# Mutating an antibody against dCTP deaminase

The target is dCTP deaminase from Halobacteria: MDLTAFVDDLVYEPTQTESRGLDLTVDSILRVTESGRVDFGGGELDKAETEPVETEKRDPDDDYGWWELSAGVYLIEYNETLSVPEGMTLVLQTRDAVRTRGAFHPTLHLGTGESLDPVPLTVGAGGIKIKENARLSTVLAD

The starting antibody Fv, with heavy (H:) and light (L:) chains each numbered sequentially: VH: QVQLVQSGAEVKKPGASVKVSCKAFGYTFTTFSIHWVRQAPGQGLEWVGWINRYNGNTNYAQKFQGRVTMTRDTSISTAYMELSRLRSDDTAVYYCARANHTTQILRIWGQGTMVTVSS VL: DIQMTQSPSSVSASVGDRVTIACRASESLSMFLNWYQQRPGKAPQLLIYAVDVLQSGVPSRFSGSGSGTDFTLTINSLQPEDFATYYCQQLKKDPFTFGGGTKLEIK

A model of the two together, with the target as the first chain:
């Protein structure tokens, strides 16, 4: 299946389509700074507060910088936009290379009309270094 | 459907100001930056400036510094470009376009707004 | 500011011809170079991004190539709908400047 029909704003399609699915890339990372709140009924839900994490170039002439993340929970905002067609479900998984390098996020299922909200990334005790536009997640057709 | 819809054509006298609007549909407005590009009649494309999605910070091409202001109202998903002290060579079609912060690839463009400056 | 020089400024060609359009930057761009097509009276449309990647829906007769400061747009087997103006744009640093454009006219 050609997943590029359902994904807009690709950074570099040839590399993003090399895997068993279509890899999505990180635009920005937010650090969770204050707790959110959840309840039974939904009337007292409250989102956690976040702030952008800045990147740092290792060489001033580099095109891209790096996020150097310590342990914690972060939110990923992707470069790409998903358009899930009627009657289809897309599955978003942590990219295989990422889960062995210190971080992971939940597997998500997206149905018709659902947008890709920021995705929580859990970073383990060893931290992780993430370059701007790194491929963090893989989209699959269900 | 993702689209940018701009305000209608304007006719202005030299020395006046113009404010062009660009309303976004079909996406979460605050996840993309907005660029402004103009094109004088029979001429090429000229980058005017952009407004950053995170904090609303702006950067302008040098020739527009001091005359252009780019703003946004996130409650109505609308970006604005205001150009002051208009002169006849500001006559152009003004386009807005959206881009992701780090890639700056202009994939979605507004239809353009003609601004005519004449005495 | 990065200066973008596009050549030729216009080209006259027939349906079926192969056309190349050049774009040169005043400093190295890496992969930060796009091509746009603009038909008369219309907004520009993204044609190629990252030097050589076709935007979704763009016919395979279009191709991009180049590196460093020198880039090329190629149209193989020109079609009637390809008669338009073509612009390159650098995206390495603001101001994100455009080339001067190449108008492709029917011979």
């Amino acid at each position: 299946m050609d997943l590029t029909a359902f994904v807009d704003d690709l950074v570099y399609e040839p590399t993003q389509t090399e895997s068993r699915g279509l890899d999505l890339t990180v635009d920005s990372i937010l650090r969770v700074t204050e707790s959110g709140r959840v309840d039974f009924g939904g009337g007292e839900l409250d989102k956690a507060e976040t702030e952008p994490v800045e990147t740092e170039k290792r060489d001033p002439d580099d095109d891209y910088g790096w996020w150097e993340l310590s342990a914690g929970v972060y939110l990923i905002e992707y470069n790409e936009t998903l358009s899930v067609p009627e009657g289809m479900t897309l599955v978003l998984q942590t990219r295989d290379a990422v889960r062995t390098r210190g971080a992971f996020h939940p597997t998500l299922h997206l149905g018709t009309g659902e947008s890709l909200d920021p995705v929580p990334l859990t970073v383990g005790a060893g931290g992780i270094k993430i370059k701007e536009n790194a491929r963090l997640s893989t989209v699959l057709a269900d | 459907q993702v689209q940018l819809v701009q305000s209608g054509a304007e006719v202005k006298k030299p020395g006046a100001s113009v404010k062009v609007s660009c309303k976004a549909f079909g996406y979460t407005f605050t996840t993309f930056s907005i660029h402004w590009v103009r094109q004088a009649p029979g001429q090429g494309l000229e980058w005017v400036g952009w407004i950053n999605r995170y904090n609303g910070n702006t950067n302008y091409a040098q020739k527009f510094q001091g005359r252009v202001t780019m703003t946004r109202d996130t409650s109505i998903s609308t970006a604005y470009m205001e150009l002051s002290r208009l002169r006849s060579d500001d006559t152009a079609v003004y386009y807005c376009a959206r881009a992701n912060h780090t890639t700056q690839i202009l994939r979605i463009w507004g239809q353009g707004t003609m601004v005519t400056v004449s005495s | 500011d990065i200066q973008m020089t596009q050549s030729p400024s216009s080209v006259s060609a027939s349906v079926g011809d192969r056309v190349t359009i050049a774009c040169r930057a005043s400093e190295s761009l890496s992969m930060f170079l796009n091509w746009y097509q603009q038909r008369p009276g219309k907004a520009p449309q993204l044609l190629i991004y990252a030097v050589d990647v076709l935007q979704s829906g763009v016919p395979s007769r279009f191709s991009g190539s180049g590196s460093g400061t020198d880039f090329t747009l190629t149209i193989n087997s020109l079609q009637p709908e390809d008669f338009a103006t073509y612009y390159c744009q650098q995206l390495k640093k603001d101001p994100f400047t455009f080339g001067g454009g190449t108008k492709l006219e029917i011979k």

Every structure and every effect on binding here comes from computation, not from an experiment.

## Trial 1: L:V53A

L:V53A in the binder is expected to raise affinity for the target. In CDR-L2, L:Val53 rests against the target's Tyr12 and Pro14. Alanine keeps only the Tyr12 contact, while neighboring L:Asp52, already hydrogen-bonded to that tyrosine, now packs against it too. The smaller side chain may let the loop settle closer to the ring. This variant becomes the best design so far.

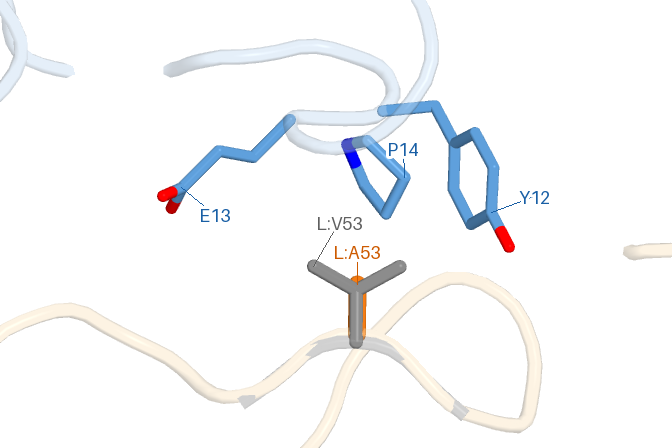
L:V53A beside the target's Tyr12, Glu13 and Pro14, with the old side chain gray, the new one orange and target residues blue. Throughout, dashed lines are the polar contacts of just the one model drawn; the description keeps to bonds found in a majority of the models.

## Trial 2: H:H101K, H:I105F and H:R107W

The predicted effect of H:H101K, H:I105F and H:R107W on binding is strongly negative. Of these CDR-H3 residues, H:His101 and H:Ile105 only graze the target, whereas H:Arg107 forms a salt bridge with its Asp9 and a hydrogen bond to its Leu10 backbone. Tryptophan cannot supply that charge, a plausible cause, but the variant has no reliable bound structure and the mutations are not separated. All are dropped.

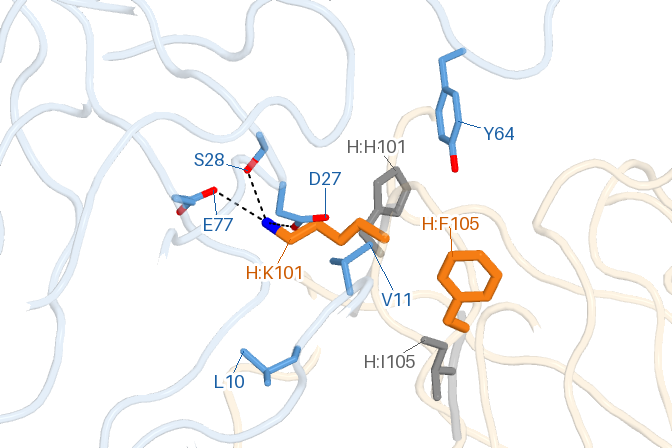
H:H101K and H:I105F, with target residues including Leu10, Val11 and Asp27.

## Trial 3: H:N100L, H:T102Q and H:R107L

Once H:N100L, H:T102Q and H:R107L are made, the modelled interaction is severely undermined. Beforehand, H:Asn100 hydrogen-bonds to the backbone of the target's Asn79, and H:Thr102 sits loosely near that same residue. Leucine side chains can reproduce neither this bond nor the H:Arg107 salt bridge, so lost polar contacts may be why no convincing pose emerges. The best design so far stands.

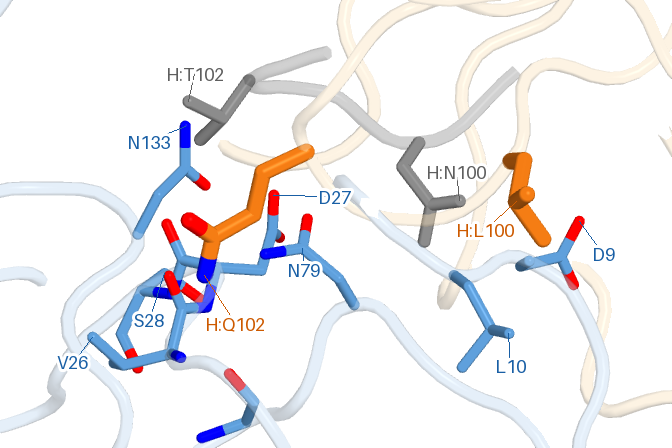
H:T102Q and H:N100L overlaid on the earlier design's pose, near the target's Asp27, Asn79 and Asn133.

## Trial 4: H:Y54R

H:Y54R is expected to leave affinity about where it is. In CDR-H2, H:Tyr54 touches and hydrogen-bonds to the target's Ser28. Arginine keeps the bond, lies against the target's Pro52 and forms a salt bridge with its Glu77. Elsewhere, L:Asp52 stops packing against the target's Tyr12. Gains and losses may simply cancel, and the tyrosine stays.

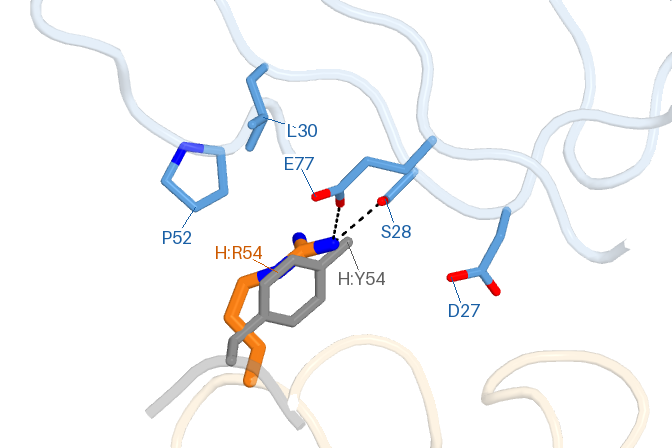
H:Y54R with the target's Ser28, Pro52 and Glu77.

## Trial 5: L:Y49F and L:A53G

The computed effect of L:Y49F with L:A53G is sharply negative. The framework residue L:Tyr49 lies against the target's Leu10 and Val11 and hydrogen-bonds to its Glu13 backbone, while L:Ala53 touches its Tyr12. The mutations remove just a hydroxyl and a methyl, yet the antibody can no longer be placed with confidence. The lost bond, the lost packing or a floppier loop could each contribute. Neither mutation is kept.

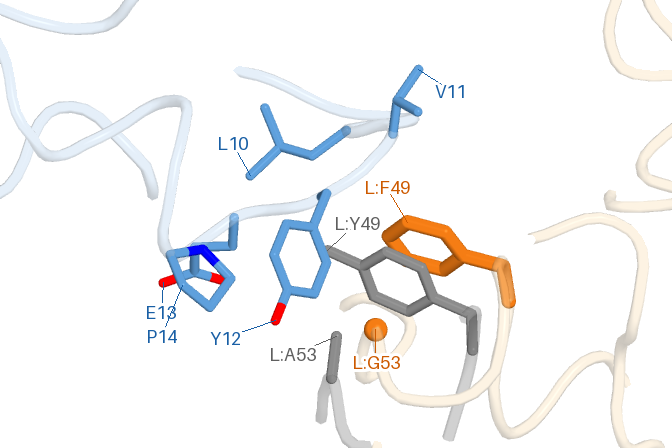
L:Y49F and L:A53G along the target's Leu10 to Pro14.

## Trial 6: H:R53H and H:R107I

With H:R53H and H:R107I in place, the predicted interaction is much weaker. H:Arg53 in CDR-H2 forms salt bridges with the target's Asp27 and Glu77, as H:Arg107 does with its Asp9. Histidine is shorter and mostly neutral, and isoleucine is nonpolar. There is no dependable structure to inspect, but the pair probably removes useful positive charge opposite these acids. Both arginines stay.

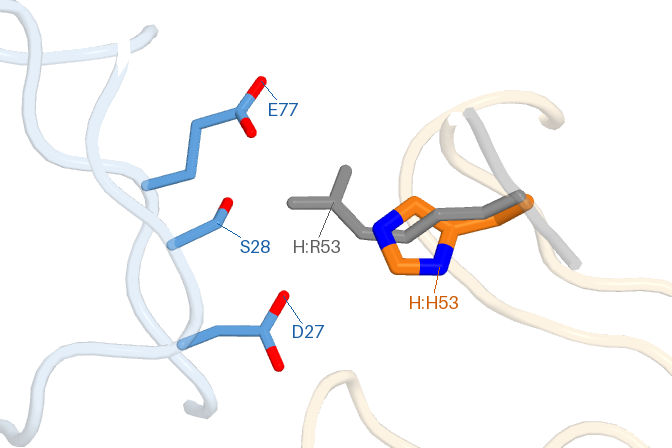
H:R53H overlaid on the earlier design's pose, with the target's Asp27, Ser28 and Glu77.

## Trial 7: L:D52F

L:D52F is expected to lower affinity greatly. L:Asp52 both hydrogen-bonds to the target's Tyr12 and packs against it, and this mutation alone leaves the binding mode uncertain. An aromatic ring might seem a natural partner for tyrosine, but phenylalanine cannot replace the carboxylate as a hydrogen-bond acceptor and may be too bulky here. Aspartate is retained.

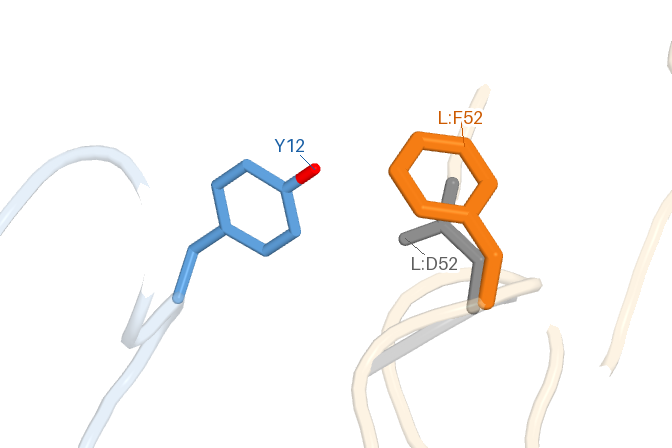
L:D52F next to the target's Tyr12.

## Trial 8: H:R53K, H:H101V and L:F32T

Together, H:R53K, H:H101V and L:F32T have a strongly negative effect on predicted binding. Lysine keeps the charge of H:Arg53 but lacks its broad guanidinium group. In CDR-L1, threonine removes the ring that L:Phe32 presses against the target's Asp63 and Tyr64. H:His101 has little contact to lose. With no trustworthy pose, the blame cannot be divided, and the set is discarded.

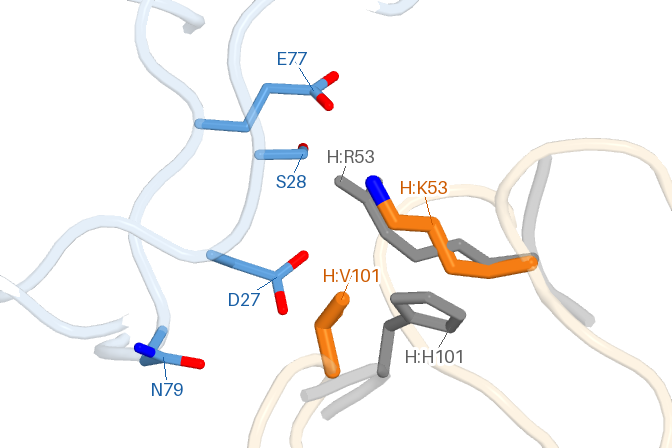
H:R53K and H:H101V overlaid on the earlier design's pose, near the target's Asp27, Glu77 and Asn79.

## Trial 9: H:R107Q and L:S30T

Once H:R107Q and L:S30T are made, the computed interaction is badly undermined. Glutamine can hydrogen-bond but cannot form a salt bridge with the target's Asp9. Threonine retains a hydroxyl like the one L:Ser30 offers the target's Asp63, so it looks like the milder change. The complex is too uncertain to confirm this, and H:Arg107 has not been replaced on its own. Neither mutation carries forward.

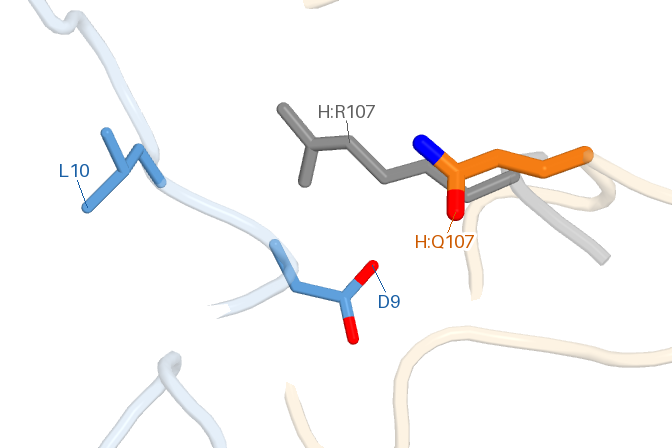
H:R107Q beside the target's Asp9 and Leu10.

## Trial 10: H:N100G

H:N100G is expected to reduce affinity steeply. Glycine deletes the side chain that hydrogen-bonds to the backbone of the target's Asn79, and no clear bound arrangement is found. Glycine also frees the backbone, so the cost may come as much from loosening CDR-H3 as from losing that particular bond. Asparagine stays.

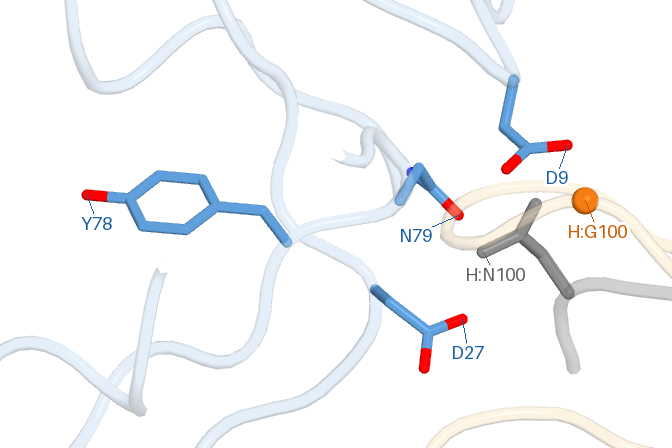
H:N100G overlaid on the earlier design's pose, with the target's Asp9, Tyr78 and Asn79.

## Trial 11: H:H101K and L:K92R

The predicted effect of H:H101K and L:K92R on binding is strongly positive. Where histidine only brushes the target's Asp27, H:Lys101 packs against its Asp27 and Asn79 and hydrogen-bonds to its Tyr78 backbone. In CDR-L3, L:Arg92 preserves the lysine's salt bridge with the target's Asp63. Meanwhile, H:Arg53 and H:Tyr54 lose their hydrogen bonds to the target's Ser28, and H:Asn100 loses its bond to the target's Asn79.

The new contacts suggest that lysine's reach and charge suit this acidic patch, though neither mutation is tested alone. H:H101K also appears in trial 2, which suggests that its companions caused that loss. This variant is now the best design so far.

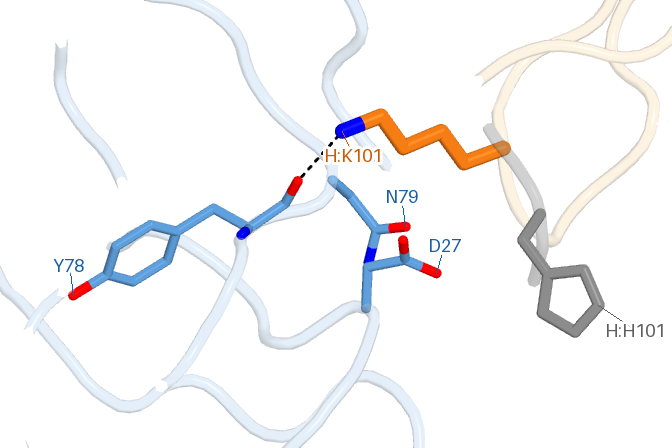
H:H101K with the target's Asp27, Tyr78 and Asn79.

## Trial 12: H:R98G and L:F32G

After H:R98G and L:F32G, the modelled interaction is far weaker. The glycines remove the H:Arg98 salt bridge to the target's Asp9 and the L:Phe32 ring that meets its Asp63 and Tyr64. Either loss, or added loop flexibility, could explain why the antibody finds no well-defined position. Both mutations are dropped.

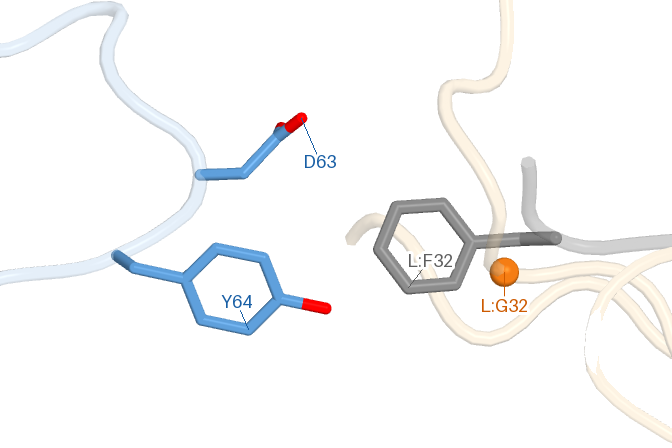
L:F32G beside the target's Asp63 and Tyr64.

## Trial 13: L:D94L

L:D94L is expected to lower affinity for the target. Neither aspartate nor leucine at this CDR-L3 position makes lasting contact with the target, so the contacts do not explain the decline. The best design so far is unchanged.

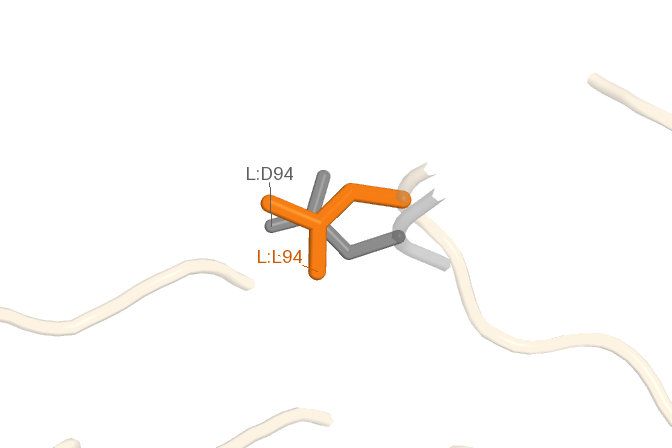
L:D94L, with no target residue close enough to be drawn.

## Trial 14: H:T31S, L:M31F and L:L91N

The computed effect of H:T31S, L:M31F and L:L91N is positive. L:Met31 leans on the target's Tyr12, whereas L:Phe31 joins L:Phe32 against its Tyr64. This aromatic cluster may account for the gain. The other mutated positions make no consistent target contact before or after, but could help indirectly. All three mutations enter the best design so far.

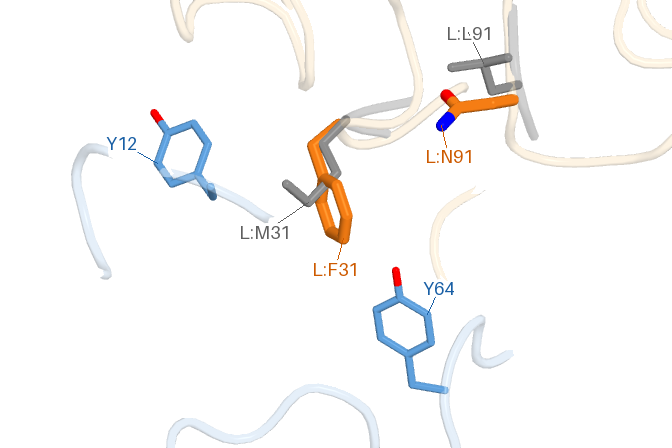
L:M31F and L:L91N with the target's Tyr12 and Tyr64.

## Trial 15: H:T102L

Once H:T102L is made, the predicted interaction is roughly preserved. In the best design so far, H:Thr102 hydrogen-bonds to the target's Asp27, Asn79 and Asn133. Leucine gives up those side-chain bonds, keeps a backbone bond to Asn79, and nestles against the target's Asp27, Glu132 and Asn133. Packing appears to compensate for the lost polar contacts. With no clear gain, threonine stays.

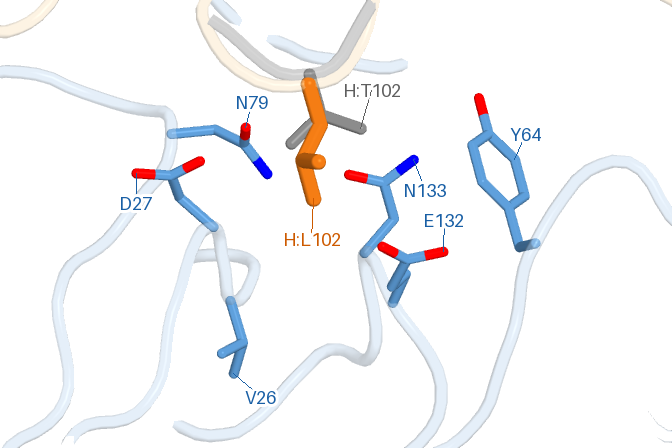
H:T102L among the target's Asp27, Asn79, Glu132 and Asn133.

## The best design and what this target wants

The best design overall comes from trial 14 and is predicted to bind far better than the start, with a confidently modelled interface. It carries H:T31S, H:H101K, L:M31F, L:V53A, L:L91N and L:K92R.

Its sequence: VH: QVQLVQSGAEVKKPGASVKVSCKAFGYTFTSFSIHWVRQAPGQGLEWVGWINRYNGNTNYAQKFQGRVTMTRDTSISTAYMELSRLRSDDTAVYYCARANKTTQILRIWGQGTMVTVSS VL: DIQMTQSPSSVSASVGDRVTIACRASESLSFFLNWYQQRPGKAPQLLIYAVDALQSGVPSRFSGSGSGTDFTLTINSLQPEDFATYYCQQNRKDPFTFGGGTKLEIK

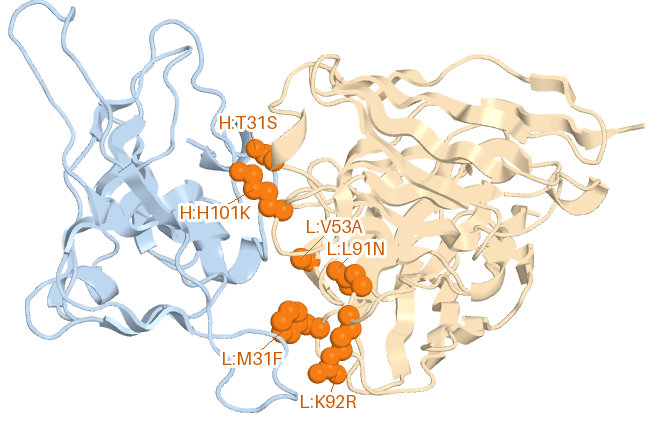
The whole final complex, with the target pale blue, the binder pale orange and side chains that differ from the start as orange spheres.

The predictions favor positive side chains facing the target's acids: H:Arg53 and H:Lys101 at Asp27, H:Arg98 and H:Arg107 at Asp9, and L:Arg92 at Asp63. In the final model, H:Lys101 and H:Arg107 engage through packing and hydrogen bonds to the target's backbone, while the others form salt bridges. Polar H:Asn100, now bonded to the backbone of the target's Leu10, is much preferred to glycine.

Around the target's Tyr12, the predictions favor hydrogen-bonding L:Asp52, small L:Ala53, and L:Tyr49, which also reaches the target's Glu13 backbone. At the target's Tyr64, they favor the rings of L:Phe31 and L:Phe32. There is latitude at H:Tyr54, which accepts arginine, and at H:Thr102, which accepts leucine.

The clearest changes to avoid are L:D52F, H:N100G and, less severely, L:D94L, each unfavorable alone. The predictions also argue against replacing the heavy chain's interface arginines, shrinking L:Phe32, or trimming L:Tyr49 and L:Ala53, though that evidence comes only from combined mutations.